A nanobody against bacterial 30S ribosomal protein S23

An arginine set in a loop, beside helices bearing several phenylalanines, is the most distinctive residue of this site on bacterial 30S ribosomal protein S23. The structures were predictions, and every binding outcome was computed from their interfaces rather than measured.

Target sequence: MYTDFTQMPVWKKGMDIAVDVFFISNSLPRKEDYALTSQIRRSAESISANISEGFGRAETKDKTMFYKFSRGYETKNHLIYGNLVRYFELEKTQIIIAQIERLIHELNKIIKTLESNLPPTSHP

Starting nanobody: QVQLQESGGGLVQAGGSLRLSCAASGSSVSRYAVTWYRQAPGKQREWVATMNADGQIGYASSVEGRFTLSRDNAKNTVYLQMNSLKPEDTAVYYCNLGRGLVQYWGQGTQVTVSS

Modelled complex:
């Protein structure tokens, strides 16, 4: 059992993704400062932020919602867009997206475990 | 030290609306995830809605489409707009601000929905 969210492998991976996004977005033109650059960096940092909030929550449904927030789908969307408009190199984009997909897989396992501890709905 | 004050509860007929407020002092509300919980007599506390610091919002299925969570950073206040209220919504509503392992709770505000 982890005593702090910084010990969680998913938190560490979320932080690594946010750092990689910071560096890939450094090459964006200044016209994107308040558009793609700010949006992708905010969404990437929120991955680890939501994991830390989920860790601190006592109630399972609340905890689950934060882990769902942390799956990084918005960051993946921004990376795909940035590659399609030729802002990002394909190989770097694919590496970061692969990290996001592994993170989503691990978070979905946590979510599934948490949801299996809830009473089932009574409706087949 | 963050302190929370809920307000806006009261008695309302079914189908009516209320807006709950959660005013924060001691720190900016924008630094925290905001959660509303409710507890009816004799029942366990139930999660209602959460807004993370980034503004993403999730609702319990029992309130989705009827309740709206919002934040006014200038007033340092979070709101829960409750529409189409049902007798089942009768409870004490609690505001919670969280950041990592630290959480702050308000005292609660009573909402009573008569049929």
């Amino acid at each position: 059992m982890y005593t702090d969210f910084t010990q969680m492998p998913v938190w560490k991976k979320g932080m690594d993704i946010a750092v990689d996004v910071f560096f890939i977005s450094n090459s964006l033109p200044r016209k994107e400062d308040y558009a793609l650059t700010s949006q992708i960096r905010r969404s990437a940092e929120s991955i680890s932020a939501n994991i830390s909030e989920g860790f601190g929550r006592a109630e399972t449904k609340d905890k689950t919602m934060f882990y769902k927030f942390s799956r990084g789908y918005e960051t993946k969307n921004h990376l795909i867009y940035g590659n399609l408009v030729r802002y990002f190199e394909l190989e770097k984009t694919q590496i970061i997206i692969a990290q996001i997909e592994r993170l989503i897989h691990e978070l979905n396992k946590i979510i599934k475990t948490l949801e299996s501890n809830l009473p089932p709905t009574s409706h087949p | 030290q963050v302190q929370l004050q809920e307000s806006g509860g009261g008695l309302v007929q079914a189908g009516g609306s209320l807006r709950l407020s959660c005013a924060a002092s001691g720190s900016s509300v924008s630094r925290y995830a905001v959660t509303w919980y409710r507890q009816a007599p004799g029942k366990q506390r139930e999660w209602v809605a959460t807004m993370n610091a980034d503004g993403q919002i999730g609702y319990a299925s029992s309130v989705e489409g009827r309740f709206t969570l919002s934040r006014d950073n200038a007033k340092n206040t979070v709101y829960l707009q409750m529409n189409s209220l049902k007798p089942e919504d009768t409870a004490v509503y609690y505001c919670n601000l969280g950041r990592g392992l630290v959480q702050y709770w308000g005292q609660g505000t009573q909402v009573t929905v008569s049929s």

Numbering runs sequentially along each chain, with no antibody scheme. The arginine, target R57, began with hydrogen bonds to binder T35 and N96. The binder's framework residues Y37, R45 and W47 met the target's stretch from E59 to M65, its CDR2 loop reached target R42, N50, F66 and F69, and its CDR3 lay along target E53, F55 and G56. Each trial changed the parent sequence, meaning the best design up to that point.

The first trial made G100A in CDR3, and predicted binding remained comparable. The alanine kept the glycine's backbone hydrogen bond to target E53 and added packing against target F5. A methyl group evidently fitted there, but was not enough to displace the parent sequence.

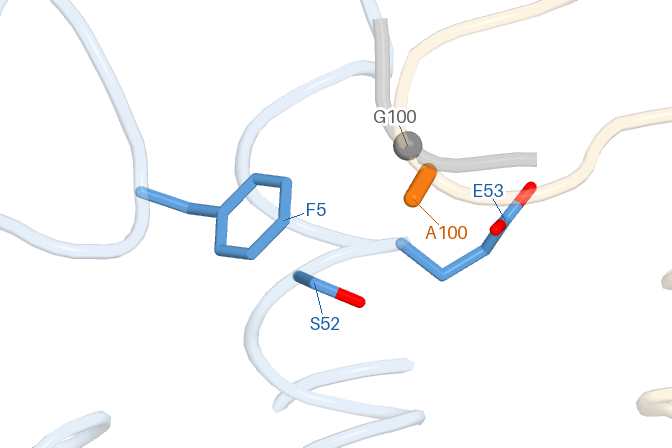
G100A near target F5, S52 and E53, with the old side chain in gray, the new one in orange and target residues in blue. Throughout, dashed lines are the polar contacts of just the one model drawn; the text counts only contacts that most of the models share.

With R99K and Q103W in CDR3, the variant was predicted to perform worse than the parent sequence. Binder R99 had only grazed target E53, while Q103 had hydrogen-bonded to the backbone of target G56. The variant could not be placed reliably, so neither new contacts nor the responsible change could be identified.

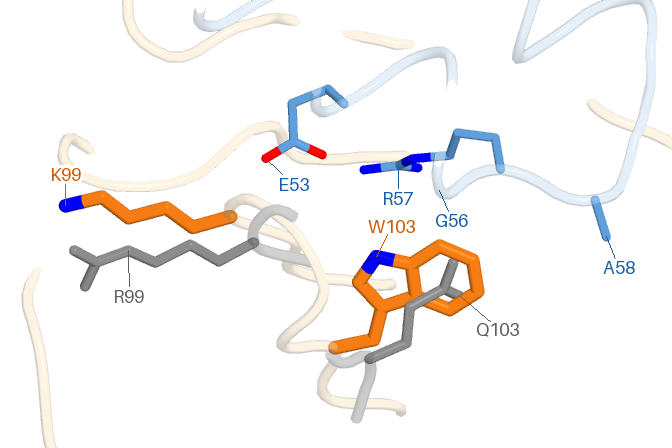
Q103W and R99K with target E53, G56, R57 and A58.

For D54W in CDR2, expected affinity was essentially unaltered. The aspartate had formed a salt bridge with target R42, whereas the tryptophan hydrogen-bonded to that residue's backbone and packed against target R42, S46 and A49. Binder A53 and Q56 gained hydrogen bonds, while T50 and N96 lost theirs and Y37 left target E59. The gains and losses may have cancelled, and the change was not kept.

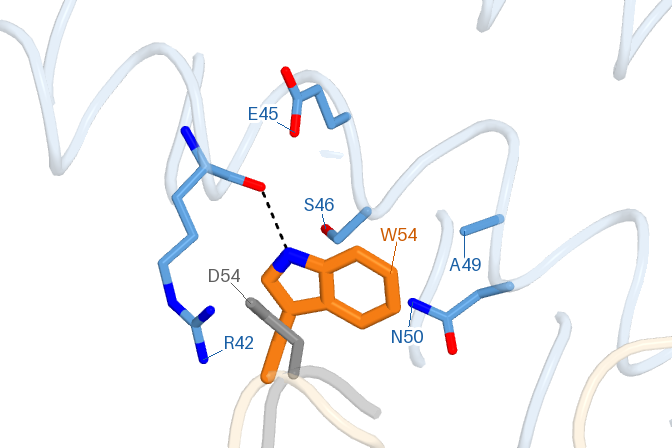
D54W with target R42, E45, S46, A49 and N50.

G98R in CDR3 came out far worse in the prediction. The glycine had sat just within reach of target E53 and R57, and the arginine variant had no dependable binding pose. My inference is that there was little room for a side chain here, and a positive charge beside target R57 may have added to the difficulty.

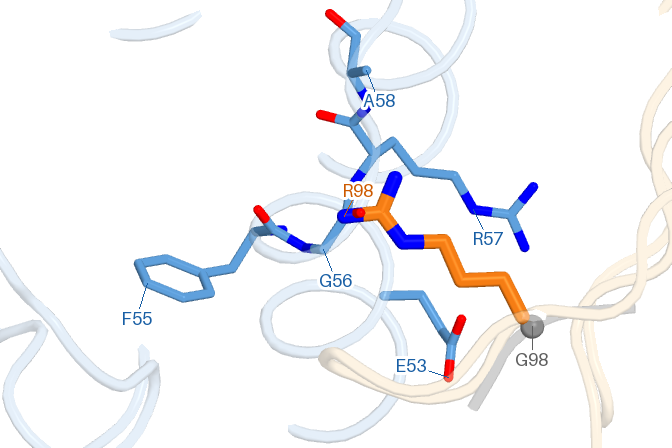
G98R overlaid on the earlier design's pose, with target E53, F55, G56, R57 and A58.

The next trial paired I57E in CDR2 with L101W in CDR3, and computed affinity stayed flat. Binder position 57 remained peripheral, brushing target F69 before and both M65 and F69 afterwards. The tryptophan traded the leucine's packing on target F55 for target D4 and F5, while binder Y37 lost its packing on target E59 and binder Q103 its bond to target G56. With no net gain, the parent sequence stayed.

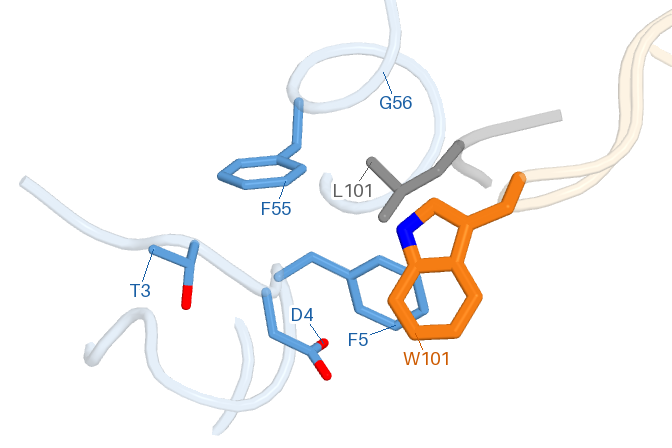
L101W with target T3, D4, F5, F55 and G56.

According to the model, G98N with L101A, both in CDR3, probably lowered affinity a great deal. No trustworthy pose replaced the glycine's light contact with target E53 and R57 or the leucine's packing on target F55. Given the arginine result, I suspected position 98, though this pair alone could not settle it.

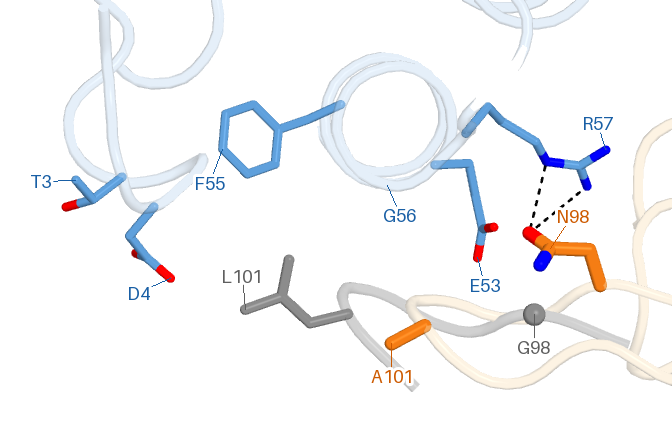
G98N and L101A with target T3, D4, E53, F55, G56 and R57.

After D54N in CDR2 and L101A in CDR3, modelled binding was about the same, and neither was retained. The asparagine gave up the salt bridge but still packed against target R42, and it hydrogen-bonded to target S46. The alanine made no lasting contact, and binder Q103 lost its bond to target G56. Since L101A was tolerated here, G98N looked the likelier cause of the previous result.

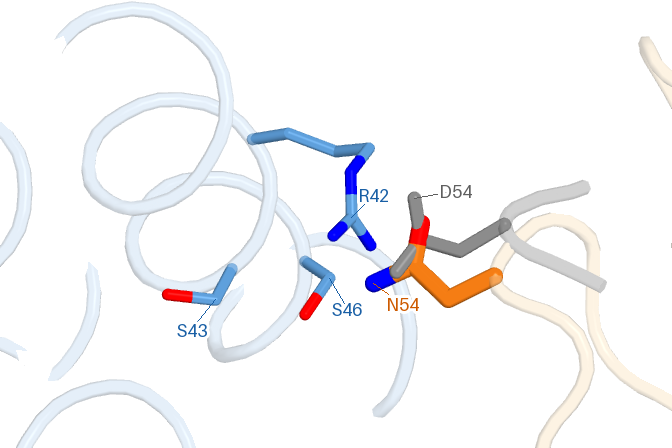
D54N with target R42, S43 and S46.

The variant carrying G100A and L101G in CDR3 was predicted to outperform the parent sequence. Binder A100 preserved the backbone bond to target E53, while G101 gave up the packing on target F55 and only skimmed E53. Binder Y37 also lost its packing on target E59, so added contacts did not explain the gain. G100A alone had been neutral, which points to the glycine or the combination, perhaps through a loop that settled more easily. Both changes entered the parent sequence.

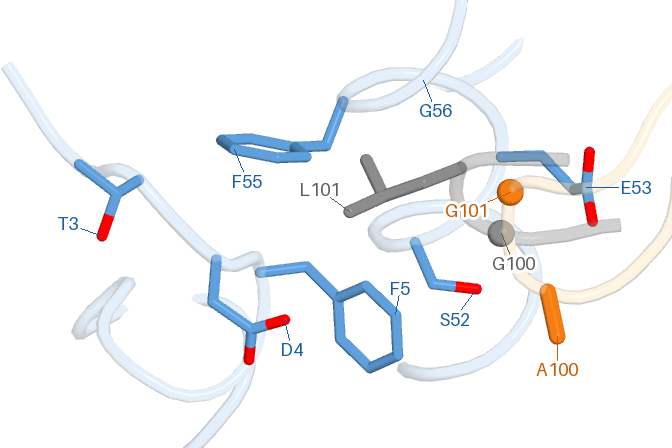
G100A and L101G with target T3, D4, F5, S52, E53, F55 and G56.

With N52H and G58A in CDR2, expected affinity was severely compromised. Binder N52 had hydrogen-bonded to target N50 and packed against target F69, and binder G58 had lightly touched target M65 and F69. The model found no convincing placement for the variant. Either the larger histidine or the added methyl could have crowded this face of the target.

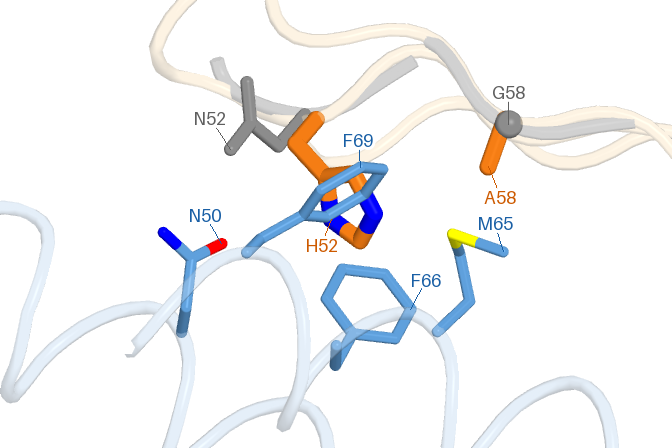
N52H and G58A superimposed on the earlier design's pose, with target N50, M65, F66 and F69.

For V102T with Q103E in CDR3, the predicted call was worse. Binder position 102 had no steady hold on the target as either residue. The glutamate lost the glutamine's bond to the backbone of target G56, and binder D54 lost its salt bridge to target R42. A carboxylate cannot donate a hydrogen bond as an amide can, but that bond had vanished in earlier trials without a net cost, so it was probably not the whole explanation.

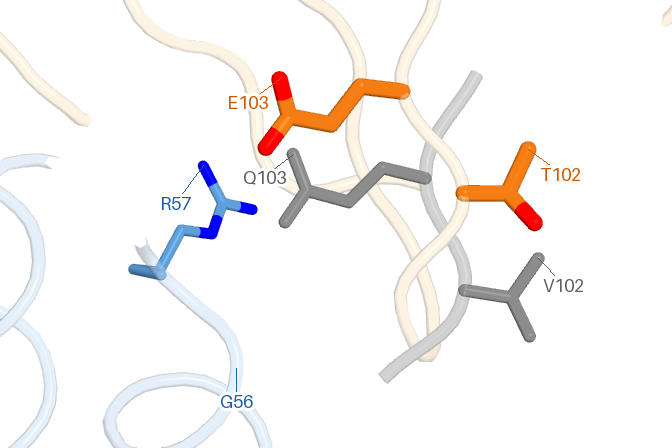
Q103E and V102T with target G56 and R57.

N52D with G58Y in CDR2 sent computed affinity sharply down. The variant had no reliable pose, leaving no identifiable replacement for the asparagine's contacts with target N50 and F69 or the glycine's approach to target M65 and F69. Aspartate is close to asparagine in size but lacks its donor group, and tyrosine needs far more space than glycine. The same two positions had again changed together, so their effects could not be separated.

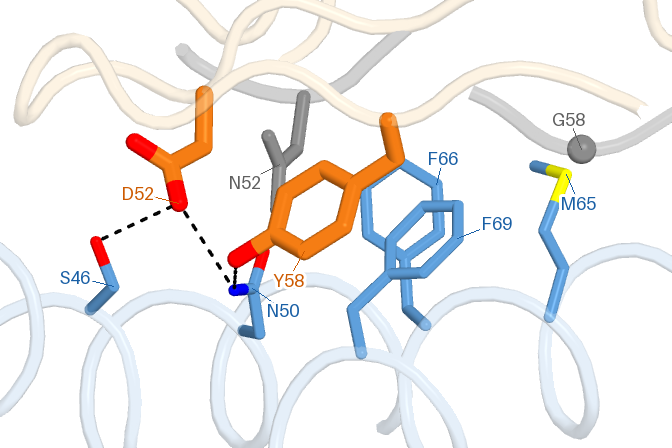
N52D and G58Y with target S46, N50, M65, F66 and F69.

In the model, N96L at the base of CDR3 probably boosted affinity. The asparagine had hydrogen-bonded to target R57, whereas the leucine hardly reached it, and a bond that binder Y37 had been making to that arginine also disappeared. The contacts did not account for the improvement, although leucine may have supported the binder's own loop better. N96L joined the parent sequence.

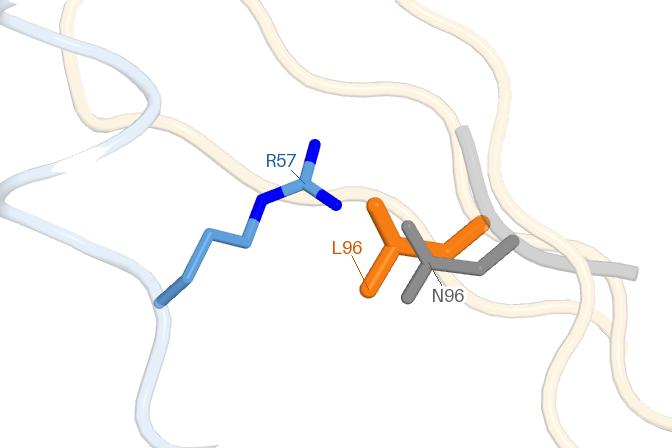
N96L beside target R57.

Following V29I in CDR1 and G101S in CDR3, predicted binding improved. Binder position 29 made no steady target contact before or after. The glycine had only brushed target F5 and E53, but the serine hydrogen-bonded to the backbones of target S52 and G56 and used its own backbone to bond to target E53. Binder T50 gained packing on target F69, and binder A100 on target F5. A small hydroxyl suits exposed backbone groups, making serine the more plausible contributor, though it was not tested alone. Both changes were carried forward.

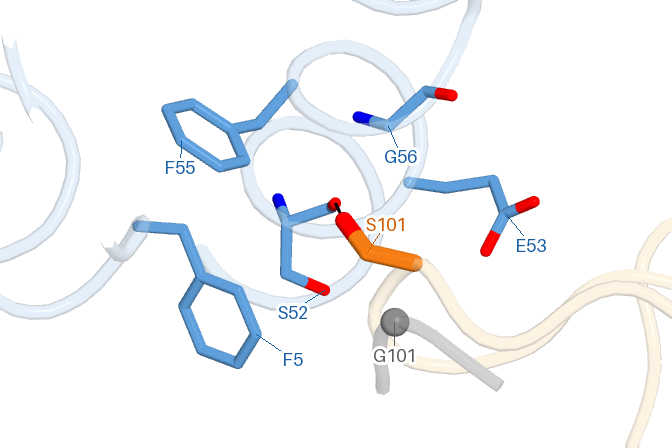
G101S with target F5, S52, E53, F55 and G56.

The variant with L96Y and G98Y in CDR3 was predicted to perform far worse than the parent sequence. Both original residues had been in slight contact with target R57, and the glycine with target E53 as well. With two aromatic rings there, the model could not settle on a pose, which was consistent with a shortage of space without showing which ring mattered more.

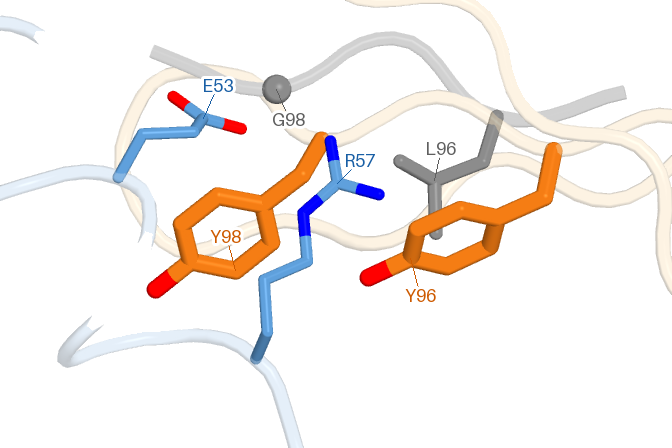
G98Y and L96Y with target E53 and R57.

For A33Q in CDR1 with A100F in CDR3, expected affinity was badly compromised. Binder A33 had packed against target F66, and binder A100 had packed against target F5 while bonding through its backbone to target E53. No credible pose emerged. Each change put a much larger group where a methyl already met an aromatic ring, so either could have pushed the surfaces apart.

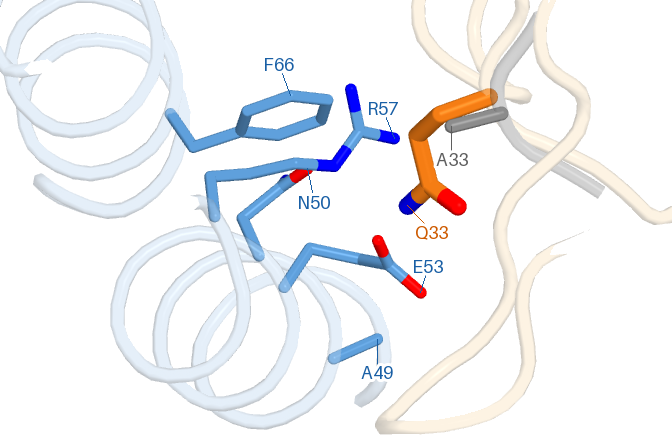
A33Q with target A49, N50, E53, R57 and F66.

A33V alone, in CDR1, was judged far worse by the model. The valine kept the packing on target F66 and added target E53, but binder R99 lost a backbone bond to E53, binder T50 left target F69 and binder A100 left target F5. Two extra methyl groups apparently disturbed the surrounding fit, suggesting that glutamine had also been too large.

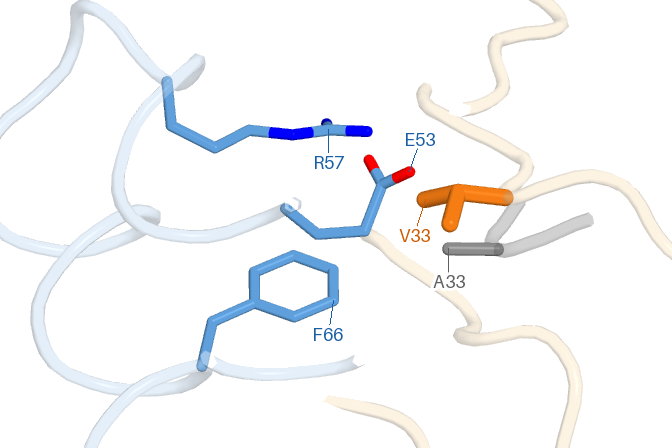
A33V with target E53, R57 and F66.

With I29V in CDR1 and G98S in CDR3, computed affinity fell steeply. Binder position 29 still had no steady target contact. Unlike the glycine, S98 hydrogen-bonded to target E53 and R57, yet binder S101 lost its bonds to target S52 and E53, and binder T50 its packing on target F69. Valine at 29 had been tolerated in earlier parents, so I suspect that even serine at 98 displaced the loop or denied it a backbone shape open to glycine.

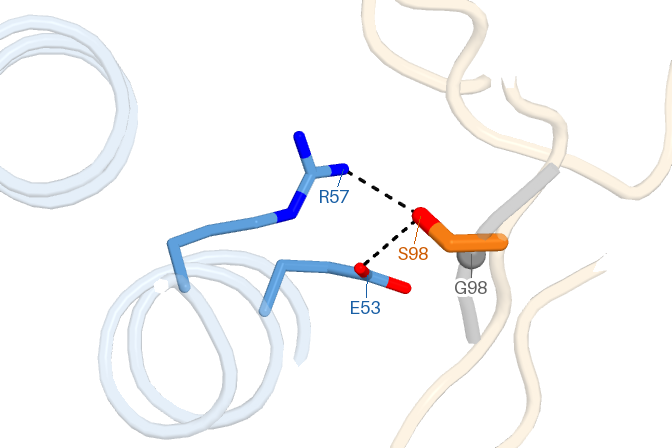
G98S with target E53 and R57.

The best design overall differed from the start by V29I, N96L, G100A and L101S, the last reached by way of glycine. It was predicted to bind far better than the starting nanobody, with a confidently modelled interface.

Final nanobody: QVQLQESGGGLVQAGGSLRLSCAASGSSISRYAVTWYRQAPGKQREWVATMNADGQIGYASSVEGRFTLSRDNAKNTVYLQMNSLKPEDTAVYYCLLGRASVQYWGQGTQVTVSS

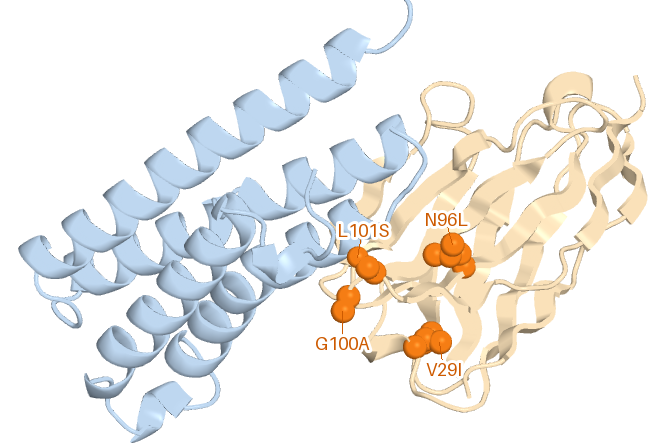
The whole final complex, with the target in pale blue, the binder in pale orange and the side chains that differ from the start as orange spheres.

For this target, the predictions favor a compact CDR3 that bonds to target E53 through the backbone of binder residues 99 to 101. They favor alanine at binder 100 against target F5, a small hydroxyl at 101 for the backbones of target S52 and G56, and leucine over asparagine at 96. The rest of the modelled interface rests on binder T35 bonding to target R57, the aromatic Y37 and W47 covering the target's stretch from E59 to M65, and A33, T50, N52 and Q56 lying against target F66 and F69. Binder 54, facing target R42, accepted quite different side chains.

The predictions argue against enlarging binder A33 or replacing G98, even when doing so adds a contact. More tentatively, since these were only changed in pairs, they favor keeping binder N52, G58 and Q103. Extra bulk or hydrogen bonds are best avoided wherever they would disturb the close fit around target E53, R57 and F66.